# Mutating a nanobody against a carrier domain-containing protein

The target was a carrier domain-containing protein from Alphaproteobacteria.

Target sequence: MPRLTTRLDVIREICHHLAPYQAGERPIIGATVIAKDLTIDSLAIMDMVMELEDRFDVSIPMNVVAEIHTVDQLADTILDLRAKR

Starting nanobody, numbered sequentially rather than by an antibody scheme: AVQLQASGGGFVQPGGSLRLSCAASGFTFRNYNMGWFRQAPGKEREFVSYIYPRGGRTYYEDSVKGRFTISRDNSKNTVYLQMNSLRAEDTATYYCAAKGLVIRGGRLVMEEYWGQGTQVTVSS

Modelled complex:
């Protein structure tokens, strides 16, 4: 049975992967700017993207990843790519 | 300066094998995704294979799955493409490429480098 994917499901998964990189006690939310607000480097971002591609069965081109700034934008990108399948 | 030098091409009969190498310099090799692309005369360059910096995760275009194997040796700054069971349709110039993401000013920037290419000709 194919898995229905909600926006909340995607955001929860993204926040799960980002949790180790939380800066201080600031919560990770949709508006979090991944490369600026967290203690994460580009290799860890690429690892997360790779895992999200597997989890949601999508392919995210690297030039598209480079345009993403926030958790919300990453989630919307995944949802858009899922819809085009 | 960044350099990607591909080698190992040649003439081979259908069913034969070749191993391509791409030696890299001028950037932190271990941080970049490495890939092979190919272009036949009059055609668009197409994706062949890709390997992530760690974990050994690999991706292949459908027509080469099971025949081609990408690998990398980070100690030698070199990526390889083992090509088995070659077909006439594999004839092309093969290019290695490096693609990575860096953080600049709180945002991701894609960096992309291309090699010269090496010719592979599969003919009976």
């Amino acid at each position: 049975m194919p898995r229905l994917t909600t926006r909340l499901d995607v955001i929860r998964e993204i926040c799960h992967h980002l949790a180790p990189y939380q800066a201080g006690e600031r919560p990770i939310i949709g508006a979090t700017v991944i490369a600026k607000d967290l203690t994460i480097d580009s290799l860890a971002i690429m690892d997360m993207v790779m895992e999200l591609e597997d989890r949601f069965d999508v392919s995210i081109p690297m030039n598209v990843v480079a345009e993403i700034h926030t958790v919300d934008q990453l989630a919307d990108t995944i949802l858009d790519l899922r819809a085009k399948r | 300066a960044v350099q990607l030098q591909a080698s190992g091409g040649g003439f081979v009969q259908p069913g034969g094998s070749l191993r391509l190498s791409c030696a890299a310099s001028g950037f932190t090799f271990r941080n970049y995704n490495m890939g092979w692309f190919r272009q036949a005369p009059g055609k668009e360059r197409e994706f062949v294979s890709y390997i992530y910096p760690r974990g050994g995760r690999t991706y292949y275009e459908d027509s080469v799955k099971g025949r081609f194997t990408i690998s990398r040796d980070n100690s030698k700054n070199t990526v390889y493409l083992q090509m088995n069971s070659l077909r006439a349709e594999d004839t092309a110039t093969y290019y290695c490429a490096a693609k990575g993401l860096v953080i600049r000013g709180g945002r991701l920037v894609m960096e992309e480098y291309w090699g010269q290419g090496t010719q592979v000709t599969v003919s009976s």

Every structure and effect on binding below came from a structure prediction model's assessment of the interface, and none was measured.

## 1. Lys99Tyr

Lys99Tyr, in CDR3, made a poorer predicted binder than the starting nanobody. The lysine had only grazed target Met62, and the mutant could not be placed confidently, so contacts did not explain the drop. The starting design remained the template, the best design so far and the basis for the next mutation.

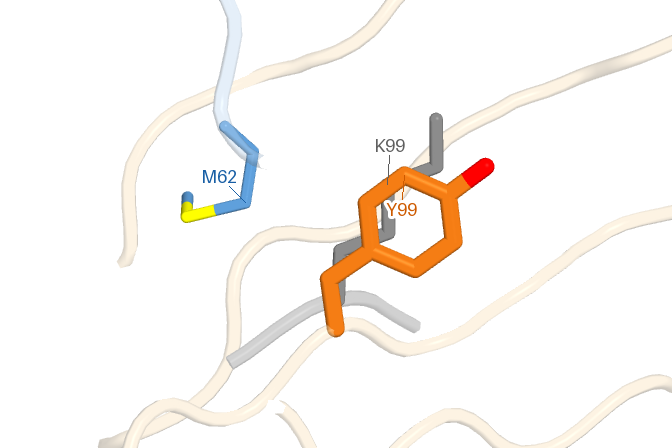
Lys99Tyr beside target Met62, with the old side chain in gray, the new one in orange and target residues in blue. The close-ups each come from a single predicted structure, whose polar contacts are dashed; a bond that most other predictions lack is treated as absent in the text.

## 2. Leu108Tyr

Predicted affinity fell with Leu108Tyr in CDR3. The leucine had rested on a hydrophobic patch formed by target Ile45, Val65 and Ala66. No reliable complex emerged with tyrosine, whose larger, polar-tipped ring may have fitted that patch poorly.

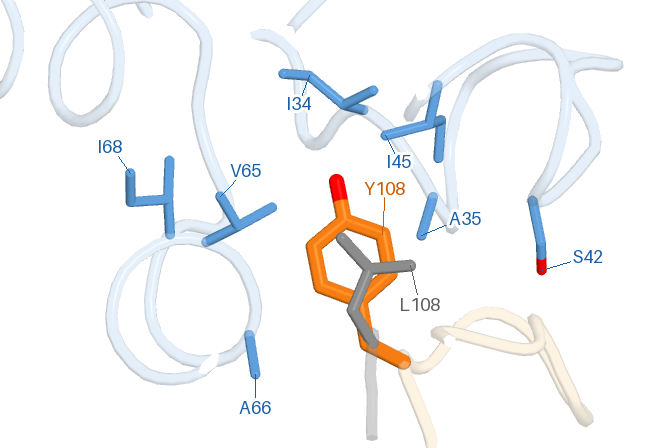
Leu108Tyr among target residues including Ile45, Val65 and Ala66.

## 3. Asn33Ser

Asn33Ser, in CDR1, left predicted affinity about the same and was not kept. Asparagine had leaned on target Met62, while the shorter serine scarcely reached it, suggesting that this contact contributed little.

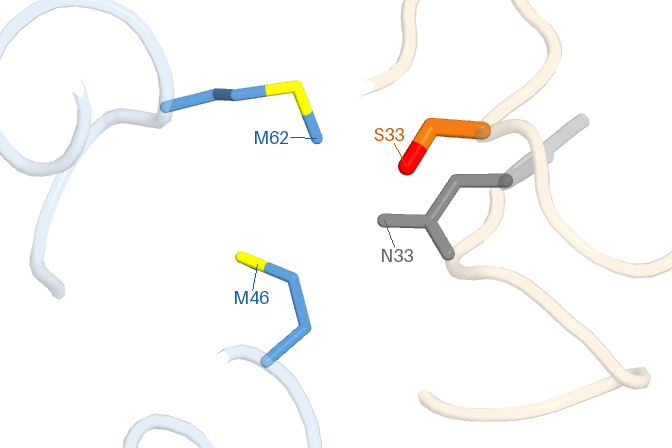
Asn33Ser near target Met46 and Met62.

## 4. Arg54Asn

The CDR2 mutation Arg54Asn underperformed in silico. Arginine had lain against target Asp47 and formed a salt bridge with it. The mutant's placement was uncertain, but a short, neutral asparagine could not have supplied that charge pairing.

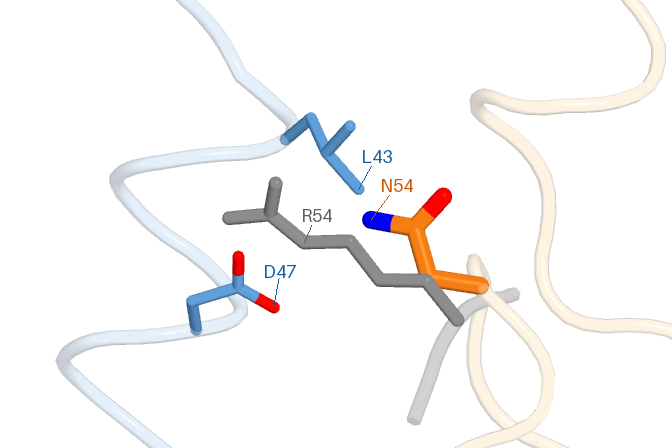
Arg54Asn near target Leu43 and Asp47.

## 5. Tyr52Phe

With Tyr52Phe in CDR2, predicted affinity decreased. Tyrosine had packed against target Met50 and hydrogen-bonded to target Glu53. Phenylalanine kept the ring without the hydroxyl, which suggested that the polar tip mattered, although there was no dependable pose to confirm how.

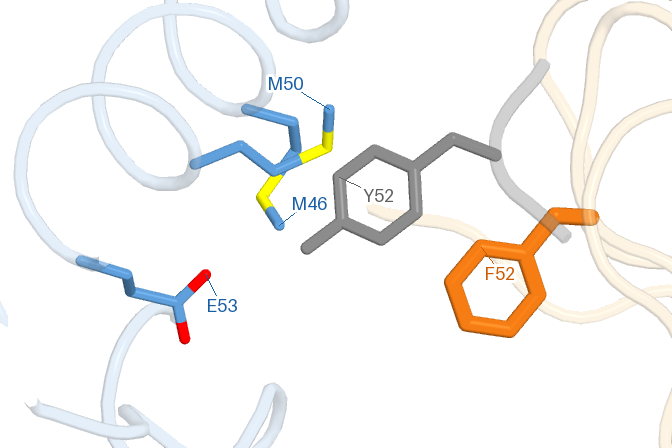
Tyr52Phe with target Met46, Met50 and Glu53.

## 6. Pro53Val

Pro53Val, in CDR2, produced a far better predicted binder and became the template. Proline had made no consistent contact, whereas valine settled against Leu43 and Met46 on a target helix. Covering these hydrophobic side chains probably outweighed the loss of binder Asn31's contact with target Leu43.

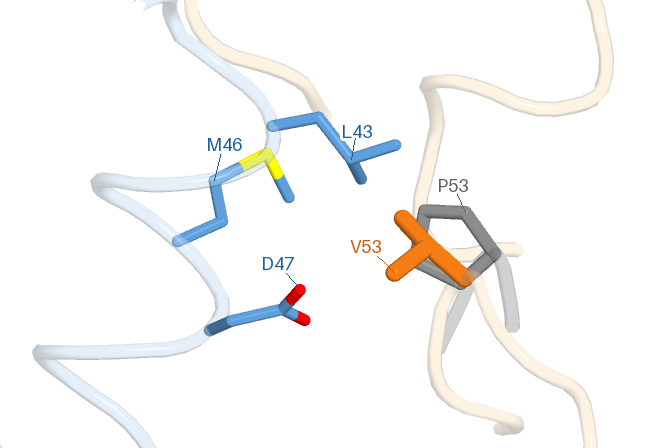
Pro53Val with target Leu43, Met46 and Asp47.

## 7. Gly55Arg

Predicted affinity fell sharply when Gly55Arg was added to CDR2. Glycine had lacked a steady partner, and arginine gained a salt bridge to target Glu51. Over in CDR3, however, Arg107 lost target His69 and Leu108 lost target Ala66. The new charge pair may have come at the price of shifting the whole nanobody.

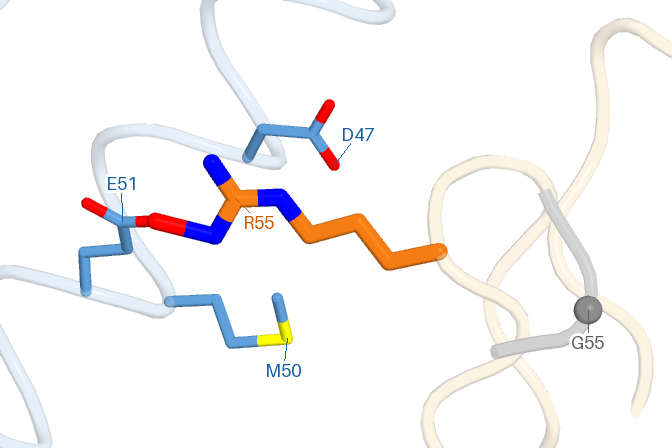
Gly55Arg near target Asp47, Met50 and Glu51, with the old binder laid onto the new pose.

## 8. Tyr50Arg

Tyr50Arg, in CDR2, gave a far poorer predicted binder. Tyrosine had only brushed target Met62, and the mutant had no trustworthy placement, leaving the size of the loss unexplained by contacts.

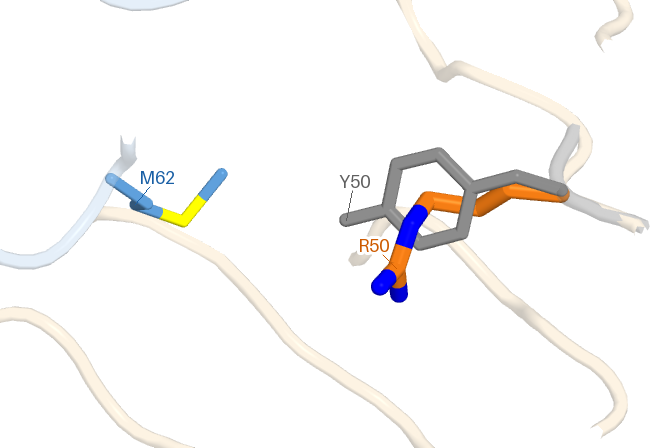
Tyr50Arg near target Met62, with the variant laid onto the earlier design's pose.

## 9. Asn33Leu

In CDR1, Asn33Leu underperformed the template in silico. Asparagine now only skimmed target Met46 and Met62, and leucine packed more closely on Met62. Yet binder Arg107 lost target His69, and binder Leu108 lost target Val65 and Ala66. Tighter packing here seemed to cost contacts elsewhere.

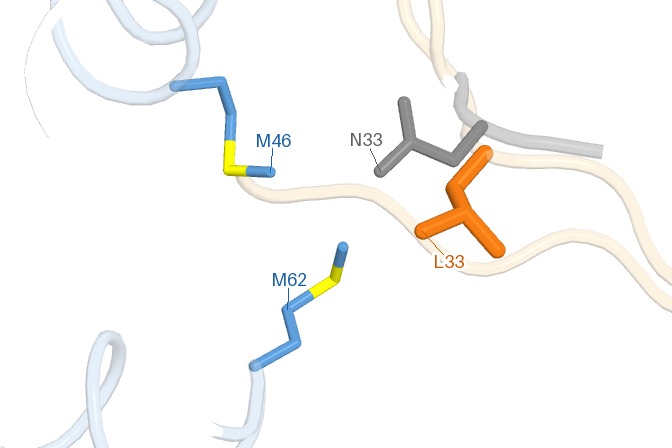
Asn33Leu beside target Met46 and Met62.

## 10. Arg57Leu

Predicted affinity decreased greatly with Arg57Leu in CDR2. Arginine had combined packing against target Met50 with a salt bridge to target Asp54. The mutant could not be positioned reliably, plausibly because leucine offered a hydrophobic surface but nothing to pair with the acid.

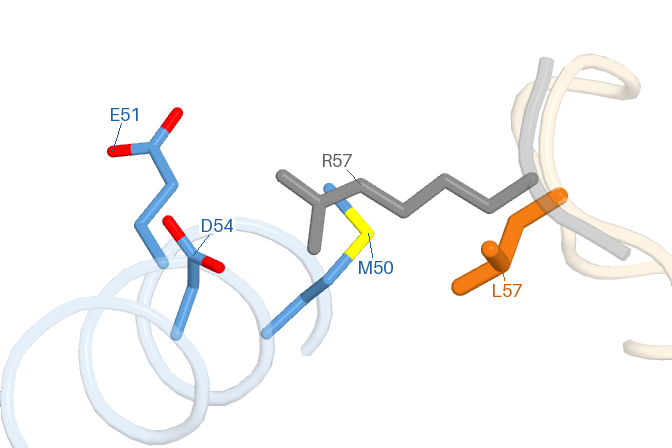
Arg57Leu with target Met50, Glu51 and Asp54.

## 11. Lys99Trp

Lys99Trp, in CDR3, was a much poorer predicted binder. Both the template's lysine and the tryptophan packed against target Met62, but binder Val53 lost target Met46 and binder Arg107 lost target His69. Together with step 1, this suggested that a bulky aromatic ring was a poor substitute for the flexible lysine.

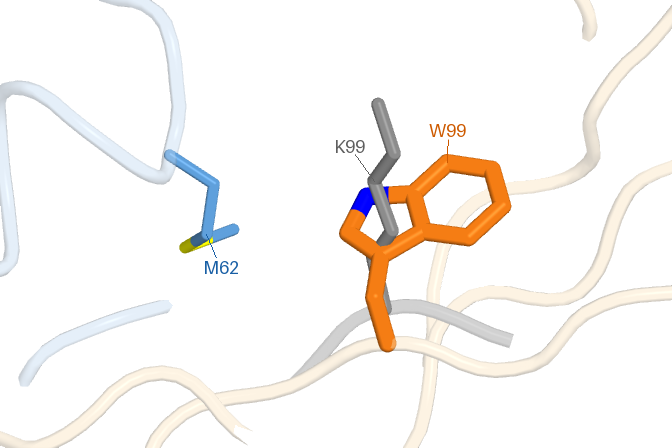
Lys99Trp beside target Met62.

## 12. Gly100Pro

Predicted affinity fell with Gly100Pro in CDR3. Glycine had lightly touched target Met46 and Met62, while proline made no stable contact. In CDR2, Tyr50 and Tyr52 gained packing on target Met62, and Arg57 gained a salt bridge to target Glu53. Meanwhile, binder Val53, Arg107 and Leu108 lost target Met46, His69 and Ala66, respectively. The rigid proline may have reshaped the loop and forced an unfavorable trade.

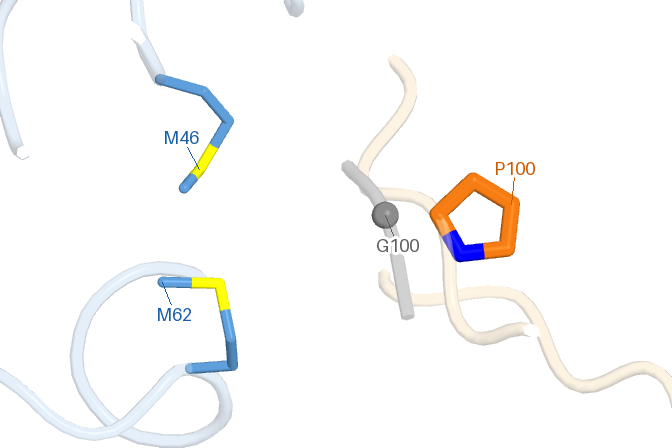
Gly100Pro near target Met46 and Met62.

## 13. Tyr52Val

Tyr52Val, in CDR2, underperformed by a wide margin in silico. In this template, tyrosine had lain on target Met50 and hydrogen-bonded to the backbone of target Met46. Valine, which yielded no convincing complex, lacked both the reach and the hydroxyl that these interactions probably required.

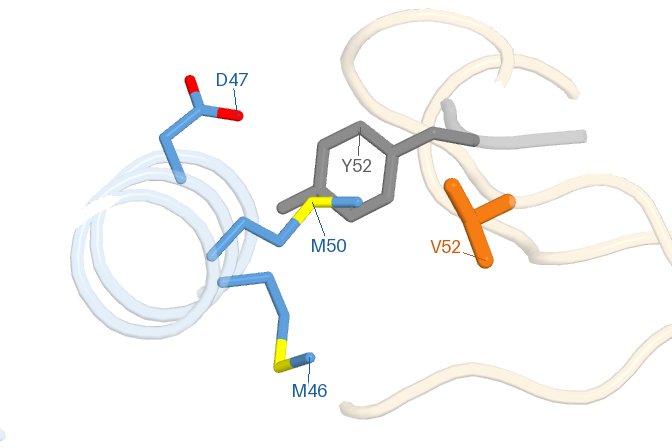
Tyr52Val with target Met46, Asp47 and Met50.

## 14. Gly105Asp

Predicted affinity was essentially unchanged by Gly105Asp in CDR3, so glycine stayed. Neither residue engaged the target consistently. Binder Arg57 picked up a salt bridge to target Glu53, without evident benefit.

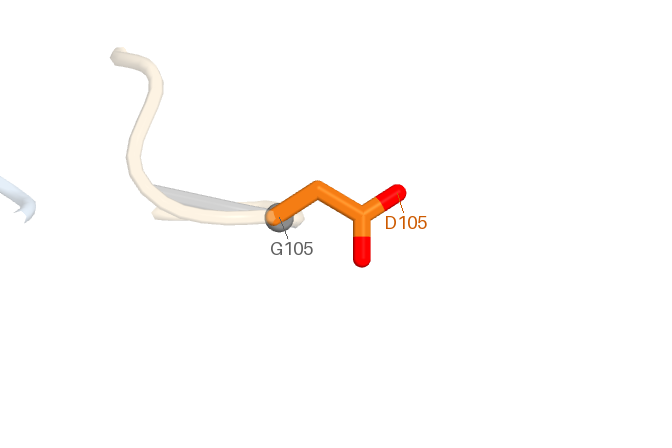
Gly105Asp, with no target residue close enough to be drawn.

## 15. Tyr59Arg

Predicted affinity rose with Tyr59Arg in CDR2, and it joined Val53 in the template. Tyrosine had made no lasting contact, but arginine hydrogen-bonded to Ser59 in a target loop, and binder Arg57 gained packing against target Asp54. The long, flexible side chain may have helped by reaching a partner that tyrosine had missed.

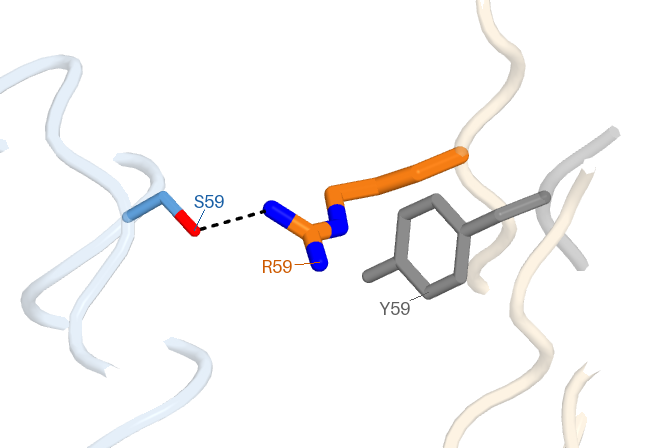
Binder mutation Tyr59Arg beside target Ser59.

## 16. Arg54Gly

Arg54Gly, in CDR2, made a poorer predicted binder. Removing the side chain erased its packing and salt bridge with target Asp47, and nothing replaced them. As in step 4, the likely cost was leaving that acid without its positive partner.

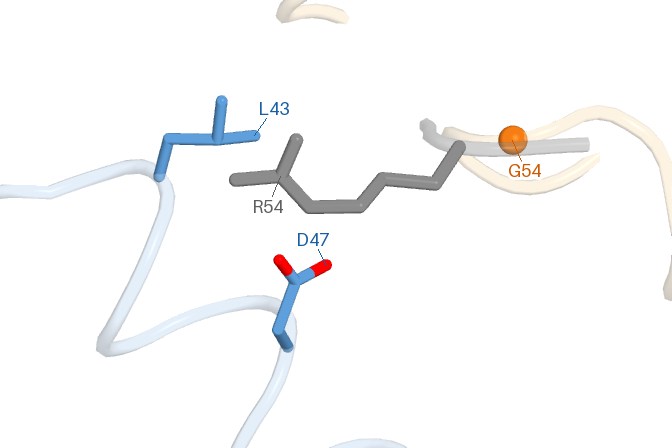
Arg54Gly near target Leu43 and Asp47.

## 17. Leu101Ile

Leu101Ile, in CDR3, outperformed the template in silico and was carried forward. Isoleucine preserved the backbone hydrogen bond to target Ser42 and the packing on target Met46, Met62 and Ala66, while adding target Ile45 and Val65. Branching closer to the backbone apparently suited this hydrophobic surface between helices.

Other shifts may also have mattered. Binder Arg54 gained a salt bridge to target Glu51, binder Ile103 exchanged target Ser42 for Ile40, and binder Leu108 left target Val65 and Ala66.

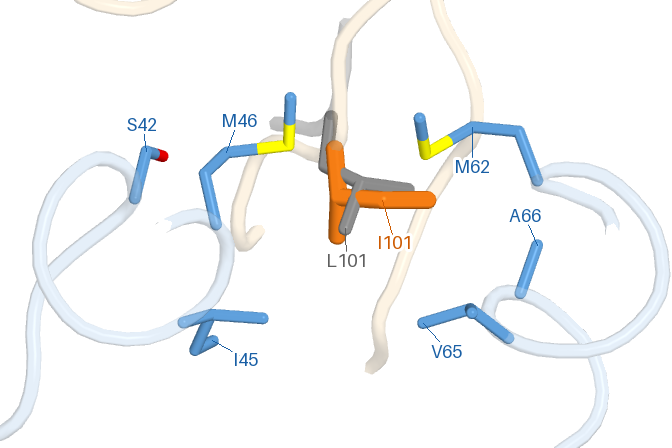
Leu101Ile among target Ser42, Ile45, Met46, Met62, Val65 and Ala66.

## 18. Ile101Met

Predicted affinity decreased steeply with Ile101Met in CDR3. Methionine kept the backbone hydrogen bond and most of the packing but lost target Ile45. Binder Asn33 and Val53 also came off target Met46, and binder Ile103 left target Ile40, although it and binder Leu108 gained target Ser42. An unbranched chain probably filled the site less snugly than isoleucine or leucine, and the template kept Ile101.

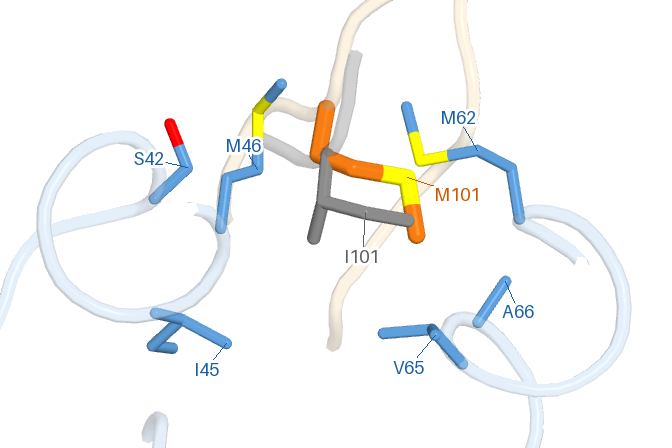
Ile101Met among target Ser42, Ile45, Met46, Met62, Val65 and Ala66.

## What this target wants from a binder

The best design came from step 17 and combined Pro53Val, Tyr59Arg and Leu101Ile. It was a far better predicted binder than the start, with a confidently modelled interface.

Final sequence: AVQLQASGGGFVQPGGSLRLSCAASGFTFRNYNMGWFRQAPGKEREFVSYIYVRGGRTRYEDSVKGRFTISRDNSKNTVYLQMNSLRAEDTATYYCAAKGIVIRGGRLVMEEYWGQGTQVTVSS

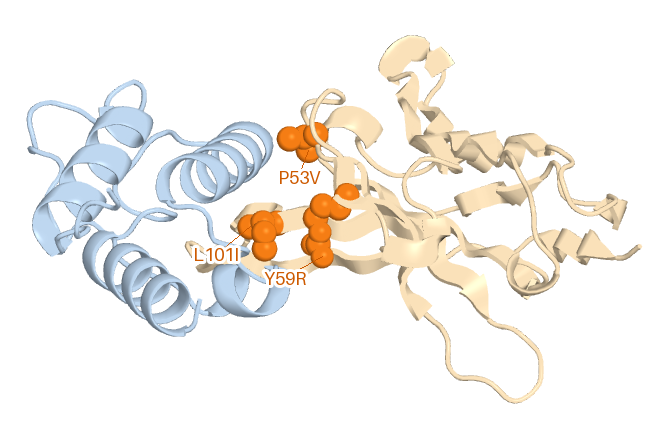
The final complex, with the target in pale blue, the binder in pale orange and the side chains changed by Pro53Val, Tyr59Arg and Leu101Ile as orange spheres.

The predictions favored compact, branched hydrophobic side chains against the target's helices: binder Val53 on target Leu43 and Met46, and binder Ile101 on target Ile45, Met46, Met62, Val65 and Ala66, with a backbone hydrogen bond to target Ser42. Binder Ile103, Leu108 and Met110 extended the packing around them.

Along the target's acidic stretch, they favored long, positive side chains, with binder Arg54 pairing with target Asp47 and Glu51, and binder Arg57 with target Glu53 and Asp54. Tyrosine was preferred at binder position 52, against target Met50. Arginine was preferred at binder position 59, although its hydrogen bond was not among the final contacts.

The predictions argued against removing the charge at binder positions 54 or 57, placing aromatic rings at 99 or 108, and using methionine at 101. Arginine at 50 or 55, leucine at 33 and proline at 100 were also disfavored. A new local contact was not enough in itself, since some came with lost packing elsewhere and a lower predicted affinity.